Designing a minibinder against an HTH cro/C1-type protein

The target was an HTH cro/C1-type domain-containing protein from Eubacteriales, or possibly one domain of it: MDFCQKLLQLRSEKKVTQEAVATACGMTLRQYHRFEKGEQKPGFDNLRNMADFYGVSVDWLMGRTERREVWR

The starting design was an 87-residue minibinder: GKKVNVFAMIPEEDEAYEPAVMSVSEANKFISSIRDAAKAEGKKYVVEIVDPAKDPDANGNGPAVVIRVVFDPENGEYIDAEIILEQ

Predicted complex (target, then binder):
């Protein structure tokens, strides 16, 4: 499952709109829409904010691990 | 005239209009049509207006200048985010 598909899955699980995610993550609706459509990759701050919002590890989002949860 | 990038979508349906660059005058007319569509269809629409010279870059760095207007049949029309467009 690629990055944009993971974003769609996470948002579907939370049952929220793209606007709600964009607002919560401090990005434009257009930016989030493009990330979820696979048209653009997020920068550092946007990636961190999405990972924090969804409660998942950045490594899982990037496909570097199969473990979704953040380790402390 | 100054050009702006205009993005509009129906958030609850994940449906977006094709992004377009247009004059400020054309953008105002487009926004009015979106307001009318939201009212006629009873659906929430969101329009974002971005200065193309200050558009968030392709690497997803933060936004430069954004006005986001929400047309919500339930809650009315309001500005969700506001950044002043400079002349």
């Amino acid at each position: 499952m690629d990055f944009c598909q993971k974003l769609l899955q996470l948002r579907s699980e939370k049952k929220v709109t793209q606007e709600a995610v964009a607002t919560a993550c401090g990005m434009t609706l257009r930016q989030y829409h493009r990330f979820e459509k696979g048209e653009q990759k997020p920068g550092f701050d946007n990636l961190r904010n999405m990972a924090d919002f969804y409660g998942v590890s950045v490594d899982w989002l990037m496909g570097r691990t199969e473990r979704r949860e953040v380790w402390r | 005239g100054k050009k702006v990038n205009v993005f509009a979508m129906i958030p609850e349906e994940d449906e977006a209009y094709e992004p377009a660059v247009m004059s400020v005058s054309e953008a105002n007319k487009f926004i009015s049509s979106i307001r009318d569509a939201a009212k006629a269809e009873g659906k929430k629409y969101v329009v974002e207006i971005v200065d193309p010279a200050k558009d968030p870059d392709a690497n997803g760095n933060g936004p430069a200048v954004v006005i986001r207007v929400v047309f919500d049949p339930e809650n009315g029309e309001y500005i969700d985010a506001e950044i002043i467009l400079e002349q």

The site spanned target helices and their adjoining loops, with hydrophobic L29 set among polar and charged neighbors. From the binder's strands, F7, M9 and V46 gathered around that leucine, while E48 hydrogen-bonded to the backbone of target L29 and R30. Salt bridges joined binder D14 to target R11, binder K44 to target E19, and binder D55 to target R30. A binder loop also reached target Q40 and N46 through its own backbone.

All structures and outcomes here came from prediction, and none from experiment. Each candidate was made from the best design so far, called the parent, and compared with it. Changes always refer to binder residues.

1. F7→Q + A58→N was disfavored by the calculation. In the parent, F7 on the first strand lay against target L29, R30 and H33, and the backbone of loop residue A58 hydrogen-bonded to target Q40. The candidate could not be placed reliably on the target. Losing the broad aromatic surface was a plausible cause, but the two changes were not separated.

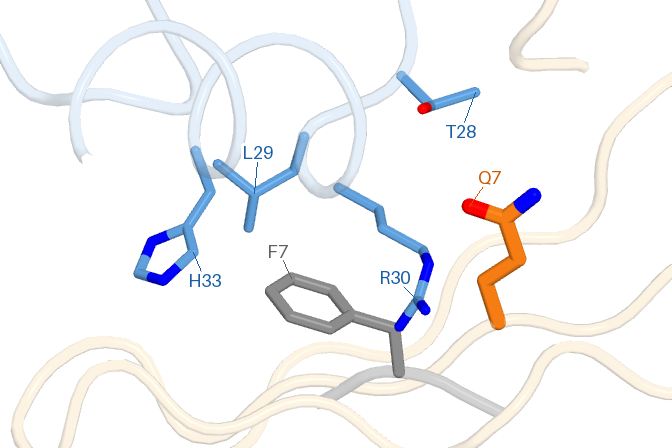
F7→Q, with the old side chain in gray, the new one in orange, and target T28, L29, R30 and H33 in blue. Throughout, dashed lines are the polar contacts of just the one model drawn; the text follows the consensus of the predictions, so the two can differ.

2. V66→L left predicted binding about the same, and the parent stayed. The valine, on the fifth strand, had touched target T28, whereas leucine found no lasting contact. That small patch of packing apparently contributed little.

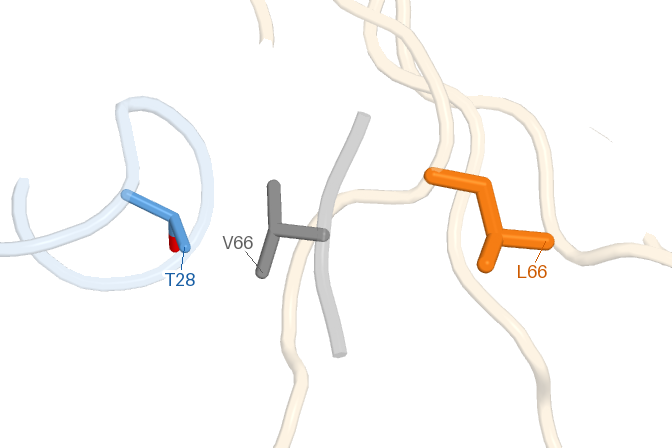
V66→L, shown with target T28.

3. With M9→S, predicted binding was weaker. Methionine had reached from the first strand to target L29, and with serine no dependable binding arrangement emerged. A short, polar side chain probably could not cover the leucine as the long, flexible methionine had.

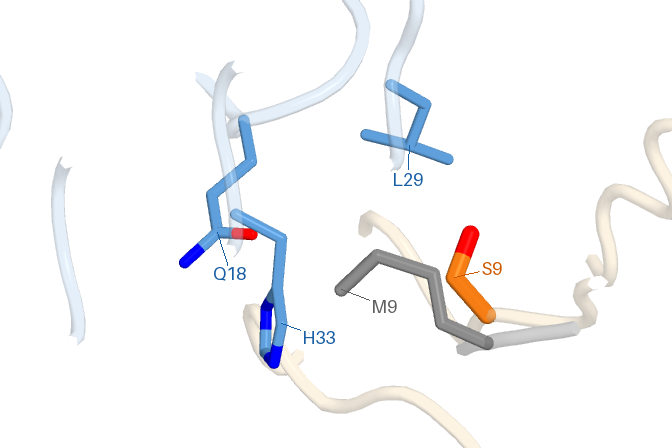
M9→S laid onto the parent's pose, with target Q18, L29 and H33.

4. The calculation disfavored M9→T. Threonine offered a methyl group that serine lacked, yet the binder's position was again uncertain. That extra carbon seemed too little to replace methionine's contact with target L29.

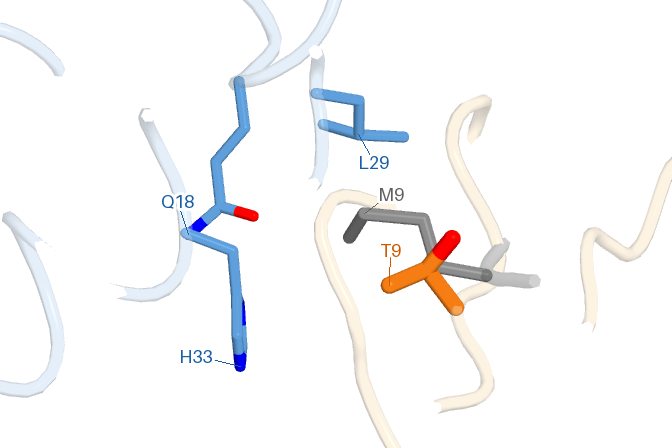
M9→T, shown with target Q18, L29 and H33.

5. M9→V gave weaker predicted binding, with no trustworthy pose. Valine was hydrophobic like methionine, but short and branched near the backbone. Together with serine and threonine, it suggested that position 9 needed length to reach target L29, and that greasiness alone was insufficient.

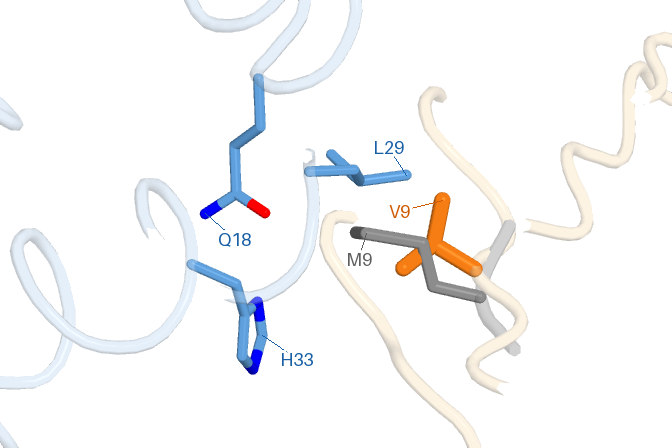
M9→V, shown with target Q18, L29 and H33.

6. K44→R was favored by the calculation, and the candidate became the parent. This loop position kept its salt bridge to target E19, while binder A16 lost touch with target H33 and binder E48 with target T28. Arginine's longer reach and broad charged group may have suited the glutamate better, though the contacts alone did not explain the gain.

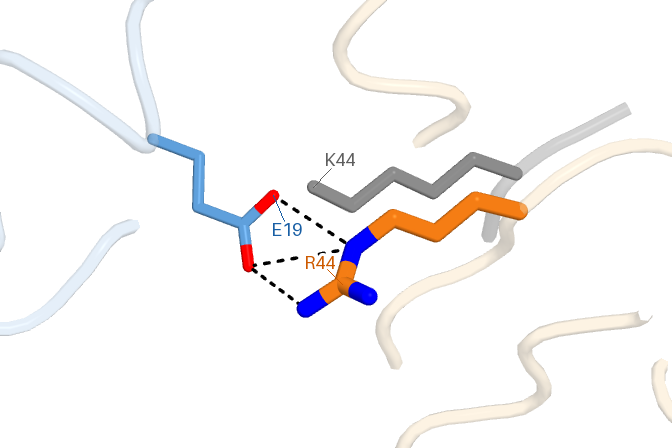
K44→R, shown with target E19.

7. E48→R made predicted binding much weaker. On the fourth strand, the glutamate had rested against target L29 and hydrogen-bonded to the backbone of target L29 and R30. The arginine candidate had no reliable placement. A carboxylate can accept hydrogen bonds from backbone NH groups, so the likely problem was replacing it with a donor, one that also brought positive charge toward target R30.

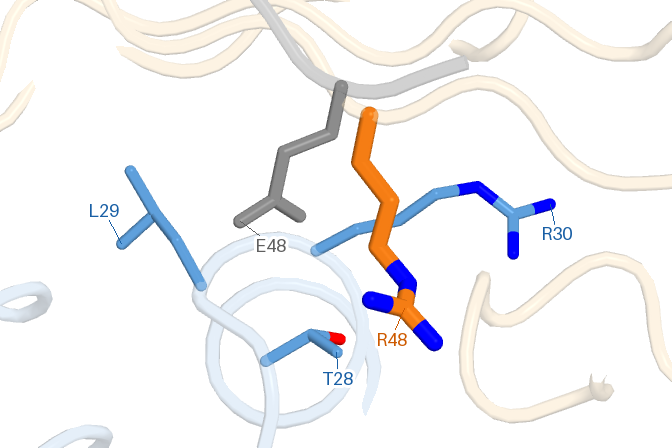
E48→R laid onto the parent's pose, with target T28, L29 and R30.

8. With V50→E, predicted binding was much stronger, and the change was carried forward. Valine, also on the fourth strand, had leaned on target R30, while glutamate formed a salt bridge with target R34. Elsewhere, binder D14 gained a hydrogen bond to target Q18, binder P19 met target R30, and binder E48 returned to target T28. An acid appeared to suit this arginine-bearing helix, and may have helped the surrounding interface settle.

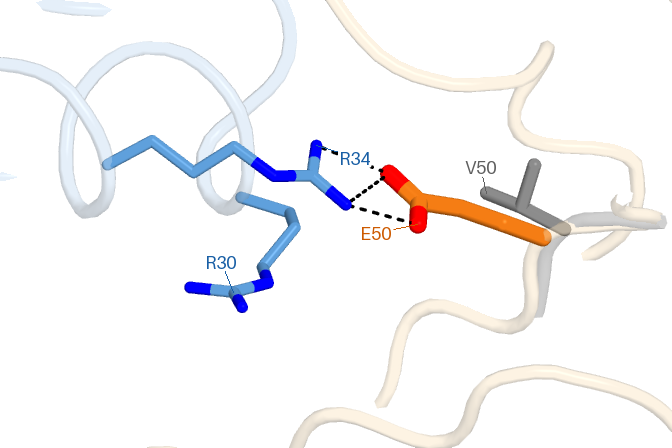
V50→E, shown with target R30 and R34.

9. M9→Q was disfavored. In this parent, methionine touched target Q18 as well as L29. Glutamine still reached the leucine and hydrogen-bonded to target Q18, but binder D14 lost its own bond to that residue. Length seemed enough to preserve a pose, while the polar amide was probably a poorer neighbor for leucine than methionine had been.

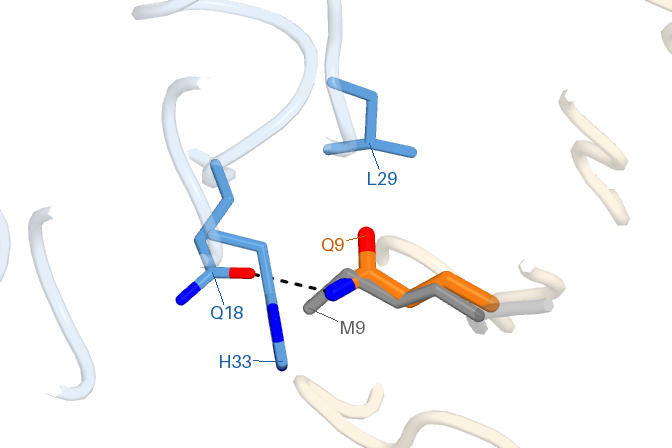
M9→Q, shown with target Q18, L29 and H33.

10. The calculation favored N61→Q + I67→A, and both changes passed into the parent. Asparagine, in a binder loop, had only grazed target Q31, Q40 and N46. Glutamine nestled against target F35 and P42 and hydrogen-bonded to target N46 and the backbone of target K41 and G43, while its own backbone bonded to target Q31 and Q40. Position 67, on the fifth strand, had no persistent target contact before or after. Elsewhere, binder E48 left target T28, and binder E12 came near the like-charged target E19. The longer amide's reach was the likelier source of the gain, although neither change was tested alone.

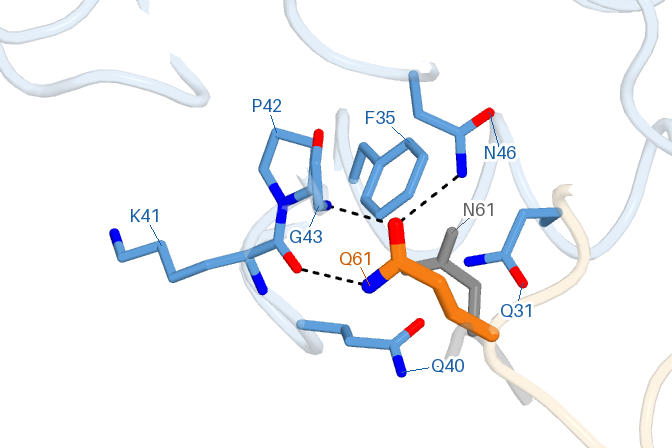
N61→Q, shown with target Q31, F35, Q40, K41, P42, G43 and N46.

11. F7→R + D14→L was strongly disfavored. It removed the ring lying on target L29, R30 and H33, along with the second-strand aspartate that paired with target R11 and bonded to target Q18. No credible pose remained. Arginine may have been repelled by target R30, and leucine could not form a salt bridge, so either change could have been responsible.

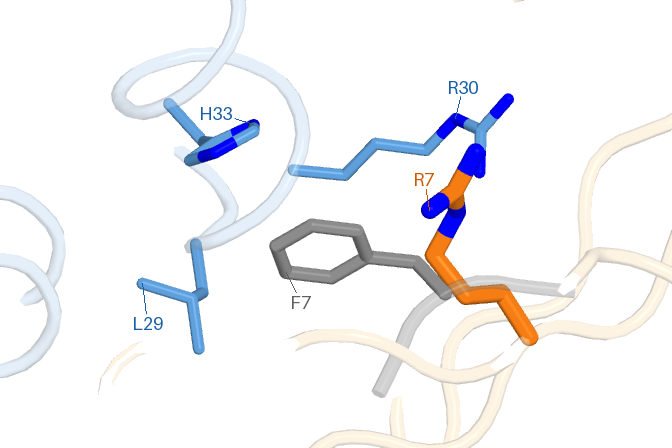
F7→R, shown with target L29, R30 and H33.

12. Predicted binding was weaker for E15→T + Q61→G. Position 15, on the second strand, held no regular target contact with either side chain. Glycine gave up glutamine's whole network around the target's Q40 to G43 loop, and the binder shifted. Binder P11, D14 and N59 lost their respective links to target T17, Q18 and N46. The missing side chain and a floppier loop offered a reasonable explanation, though E15→T could have contributed.

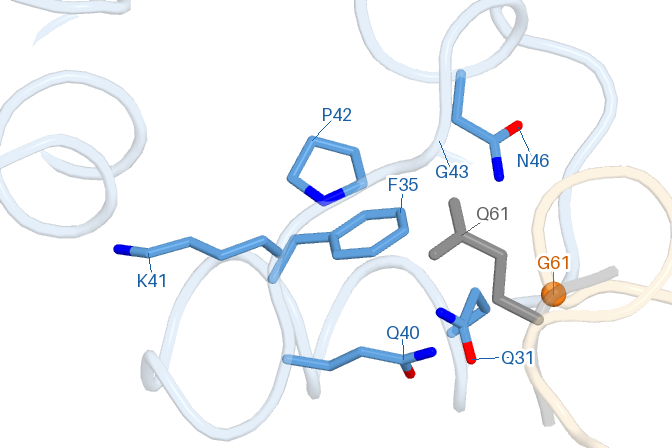
Q61→G, shown with target Q31, F35, Q40, K41, P42, G43 and N46.

13. R44→K + E50→T led to much weaker predicted binding. Lysine maintained the salt bridge to target E19, but threonine lost the one to target R34 and merely brushed target T28. The binder moved, picking up packing against target T28, Q31 and H33 while shedding hydrogen bonds from its own D14 and N59. Both changes removed residues that had been favored individually, so both probably carried a cost.

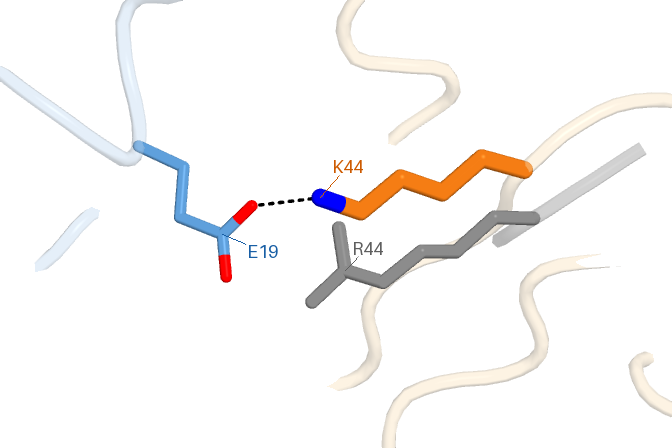
R44→K, shown with target E19.

14. The calculation strongly disfavored E50→I. Isoleucine lay against target R30, as the original valine had, and the salt bridge to target R34 disappeared. In the altered pose, binder D14, P19 and N59 lost their respective contacts with target Q18, R30 and N46. This single change supported the idea that hydrophobic packing at position 50 could not replace the charge pair.

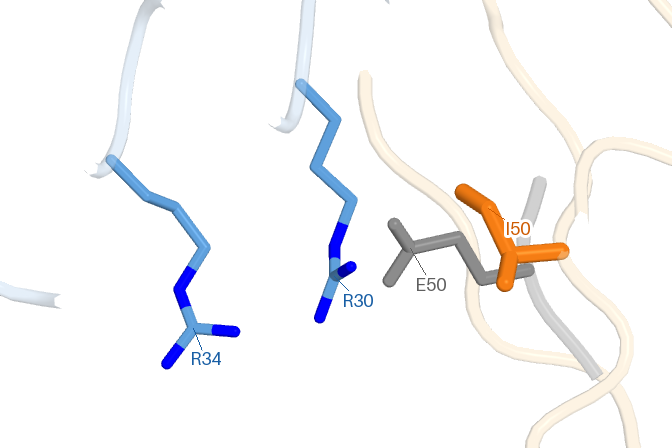
E50→I, shown with target R30 and R34.

15. For D14→L + E50→A, predicted binding was far weaker. Leucine touched target Q18 but lacked aspartate's hydrogen bond to it and salt bridge to target R11, while alanine made no sustained contact. The pose changed, with binder M9 trading target Q18 for H33 and binder P11 leaving target T17. Any relief from removing an acid near target E36 was evidently outweighed. Since replacing binder E50 alone had already been very costly, the share due to D14→L remained unclear.

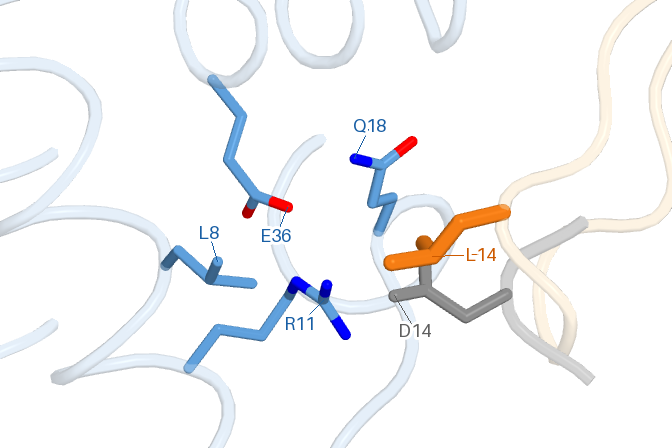
D14→L, shown with target L8, R11, Q18 and E36.

16. Q61→E was neither clearly favored nor disfavored, so the parent kept glutamine. Glutamate preserved the hydrogen bonds with target Q40, G43 and N46 and the packing against target P42, but dropped the contacts with target Q31, F35 and K41. The position seemed to tolerate a negative charge when the side chain's length and shape stayed similar.

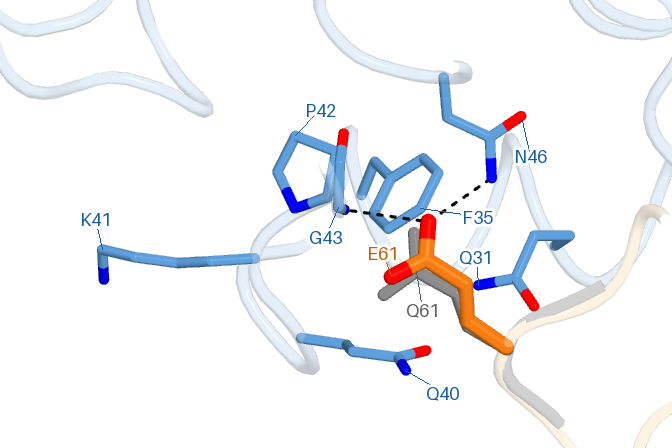
Q61→E, shown with target Q31, F35, Q40, K41, P42, G43 and N46.

17. P11→K was strongly disfavored by the calculation. The loop proline had sat against target T17 and E19. Lysine kept only the threonine contact and formed no salt bridge with the glutamate. Binder M9 gained target H33, and binder E12 moved away from target E19. These modest differences did not explain so large a loss, but proline's rigid ring may have been holding the loop in a useful shape.

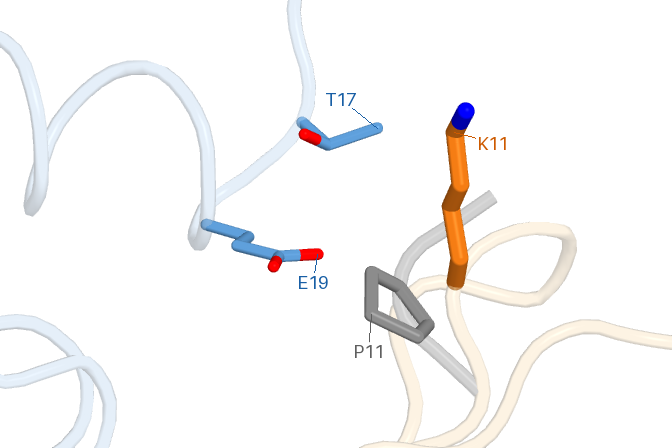
P11→K, shown with target T17 and E19.

18. With R44→Q + R68→N, predicted binding became much weaker. Both arginines, one in a loop and one on the fifth strand, had formed salt bridges with target E19. Glutamine scarcely reached it, and asparagine had no consistent target partner. Hydrogen bonds from binder D14 to target Q18 and from binder Q61 to target Q31 also went. Leaving target E19 without these positive partners was the likely cause, though the cost could not be divided between them.

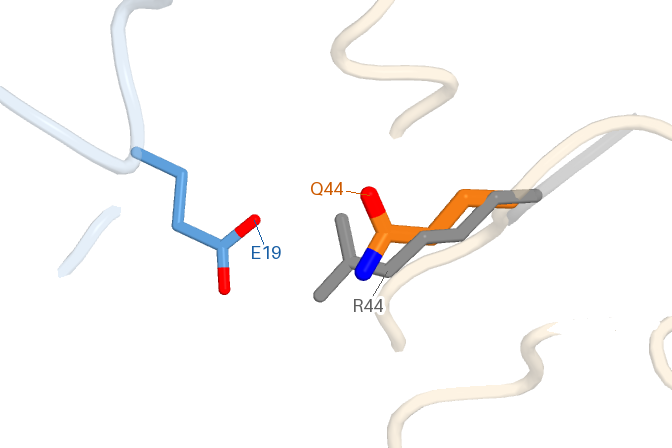
R44→Q, shown with target E19.

19. F7→D + Q61→N was heavily disfavored, and no convincing complex was predicted. A small acid replaced the ring that had covered target L29, R30 and H33, while position 61 reverted to the shorter amide that had earlier only skimmed the target. Lost hydrophobic surface and lost reach could both have mattered.

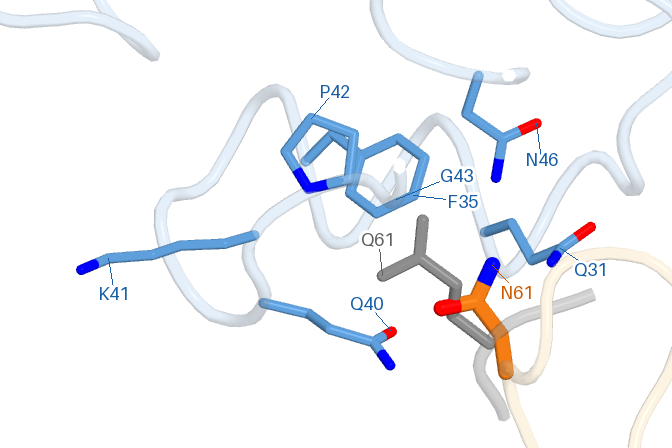
Q61→N, shown with target Q31, F35, Q40, K41, P42, G43 and N46.

The best design overall was candidate 10, which carried K44→R + V50→E + N61→Q + I67→A. Its predicted binding was much stronger than the starting design's, and its interface was modelled with confidence.

Its sequence was: GKKVNVFAMIPEEDEAYEPAVMSVSEANKFISSIRDAAKAEGKRYVVEIEDPAKDPDANGQGPAVVARVVFDPENGEYIDAEIILEQ

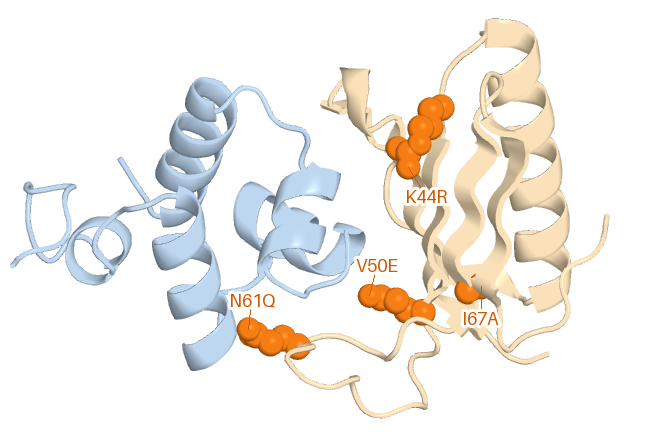
The final complex, with the target in pale blue, the binder in pale orange, and side chains that differ from the start as orange spheres.

Against this target, the predictions favored a hydrophobic cover for target L29, supplied by binder F7, M9 and V46. Methionine did best at position 9, where short side chains left the pose uncertain and polar glutamine was an incomplete substitute. Every candidate lacking binder F7 also lost a reliable pose, which argued for keeping the ring, although it was never changed alone.

Around that center, they favored matching the target's local polarity. That meant glutamate at binder position 48 for the backbone of target L29 and R30, glutamate at 50 for target R34, and arginine at 44, alongside binder R68, for target E19. Binder D14 paired with target R11, but its individual value, like that of binder R68, was not isolated. In the binder's loops, the predictions favored proline at 11 and, less conclusively, a polar residue of glutamine's length at 61 to reach target P42, G43 and N46, with glutamate doing about as well.

The changes to avoid, by the same predictions, were shortening position 9, reversing the charge at 48, removing the acid at 50, putting lysine in place of proline at 11, and neutralizing both arginines facing target E19.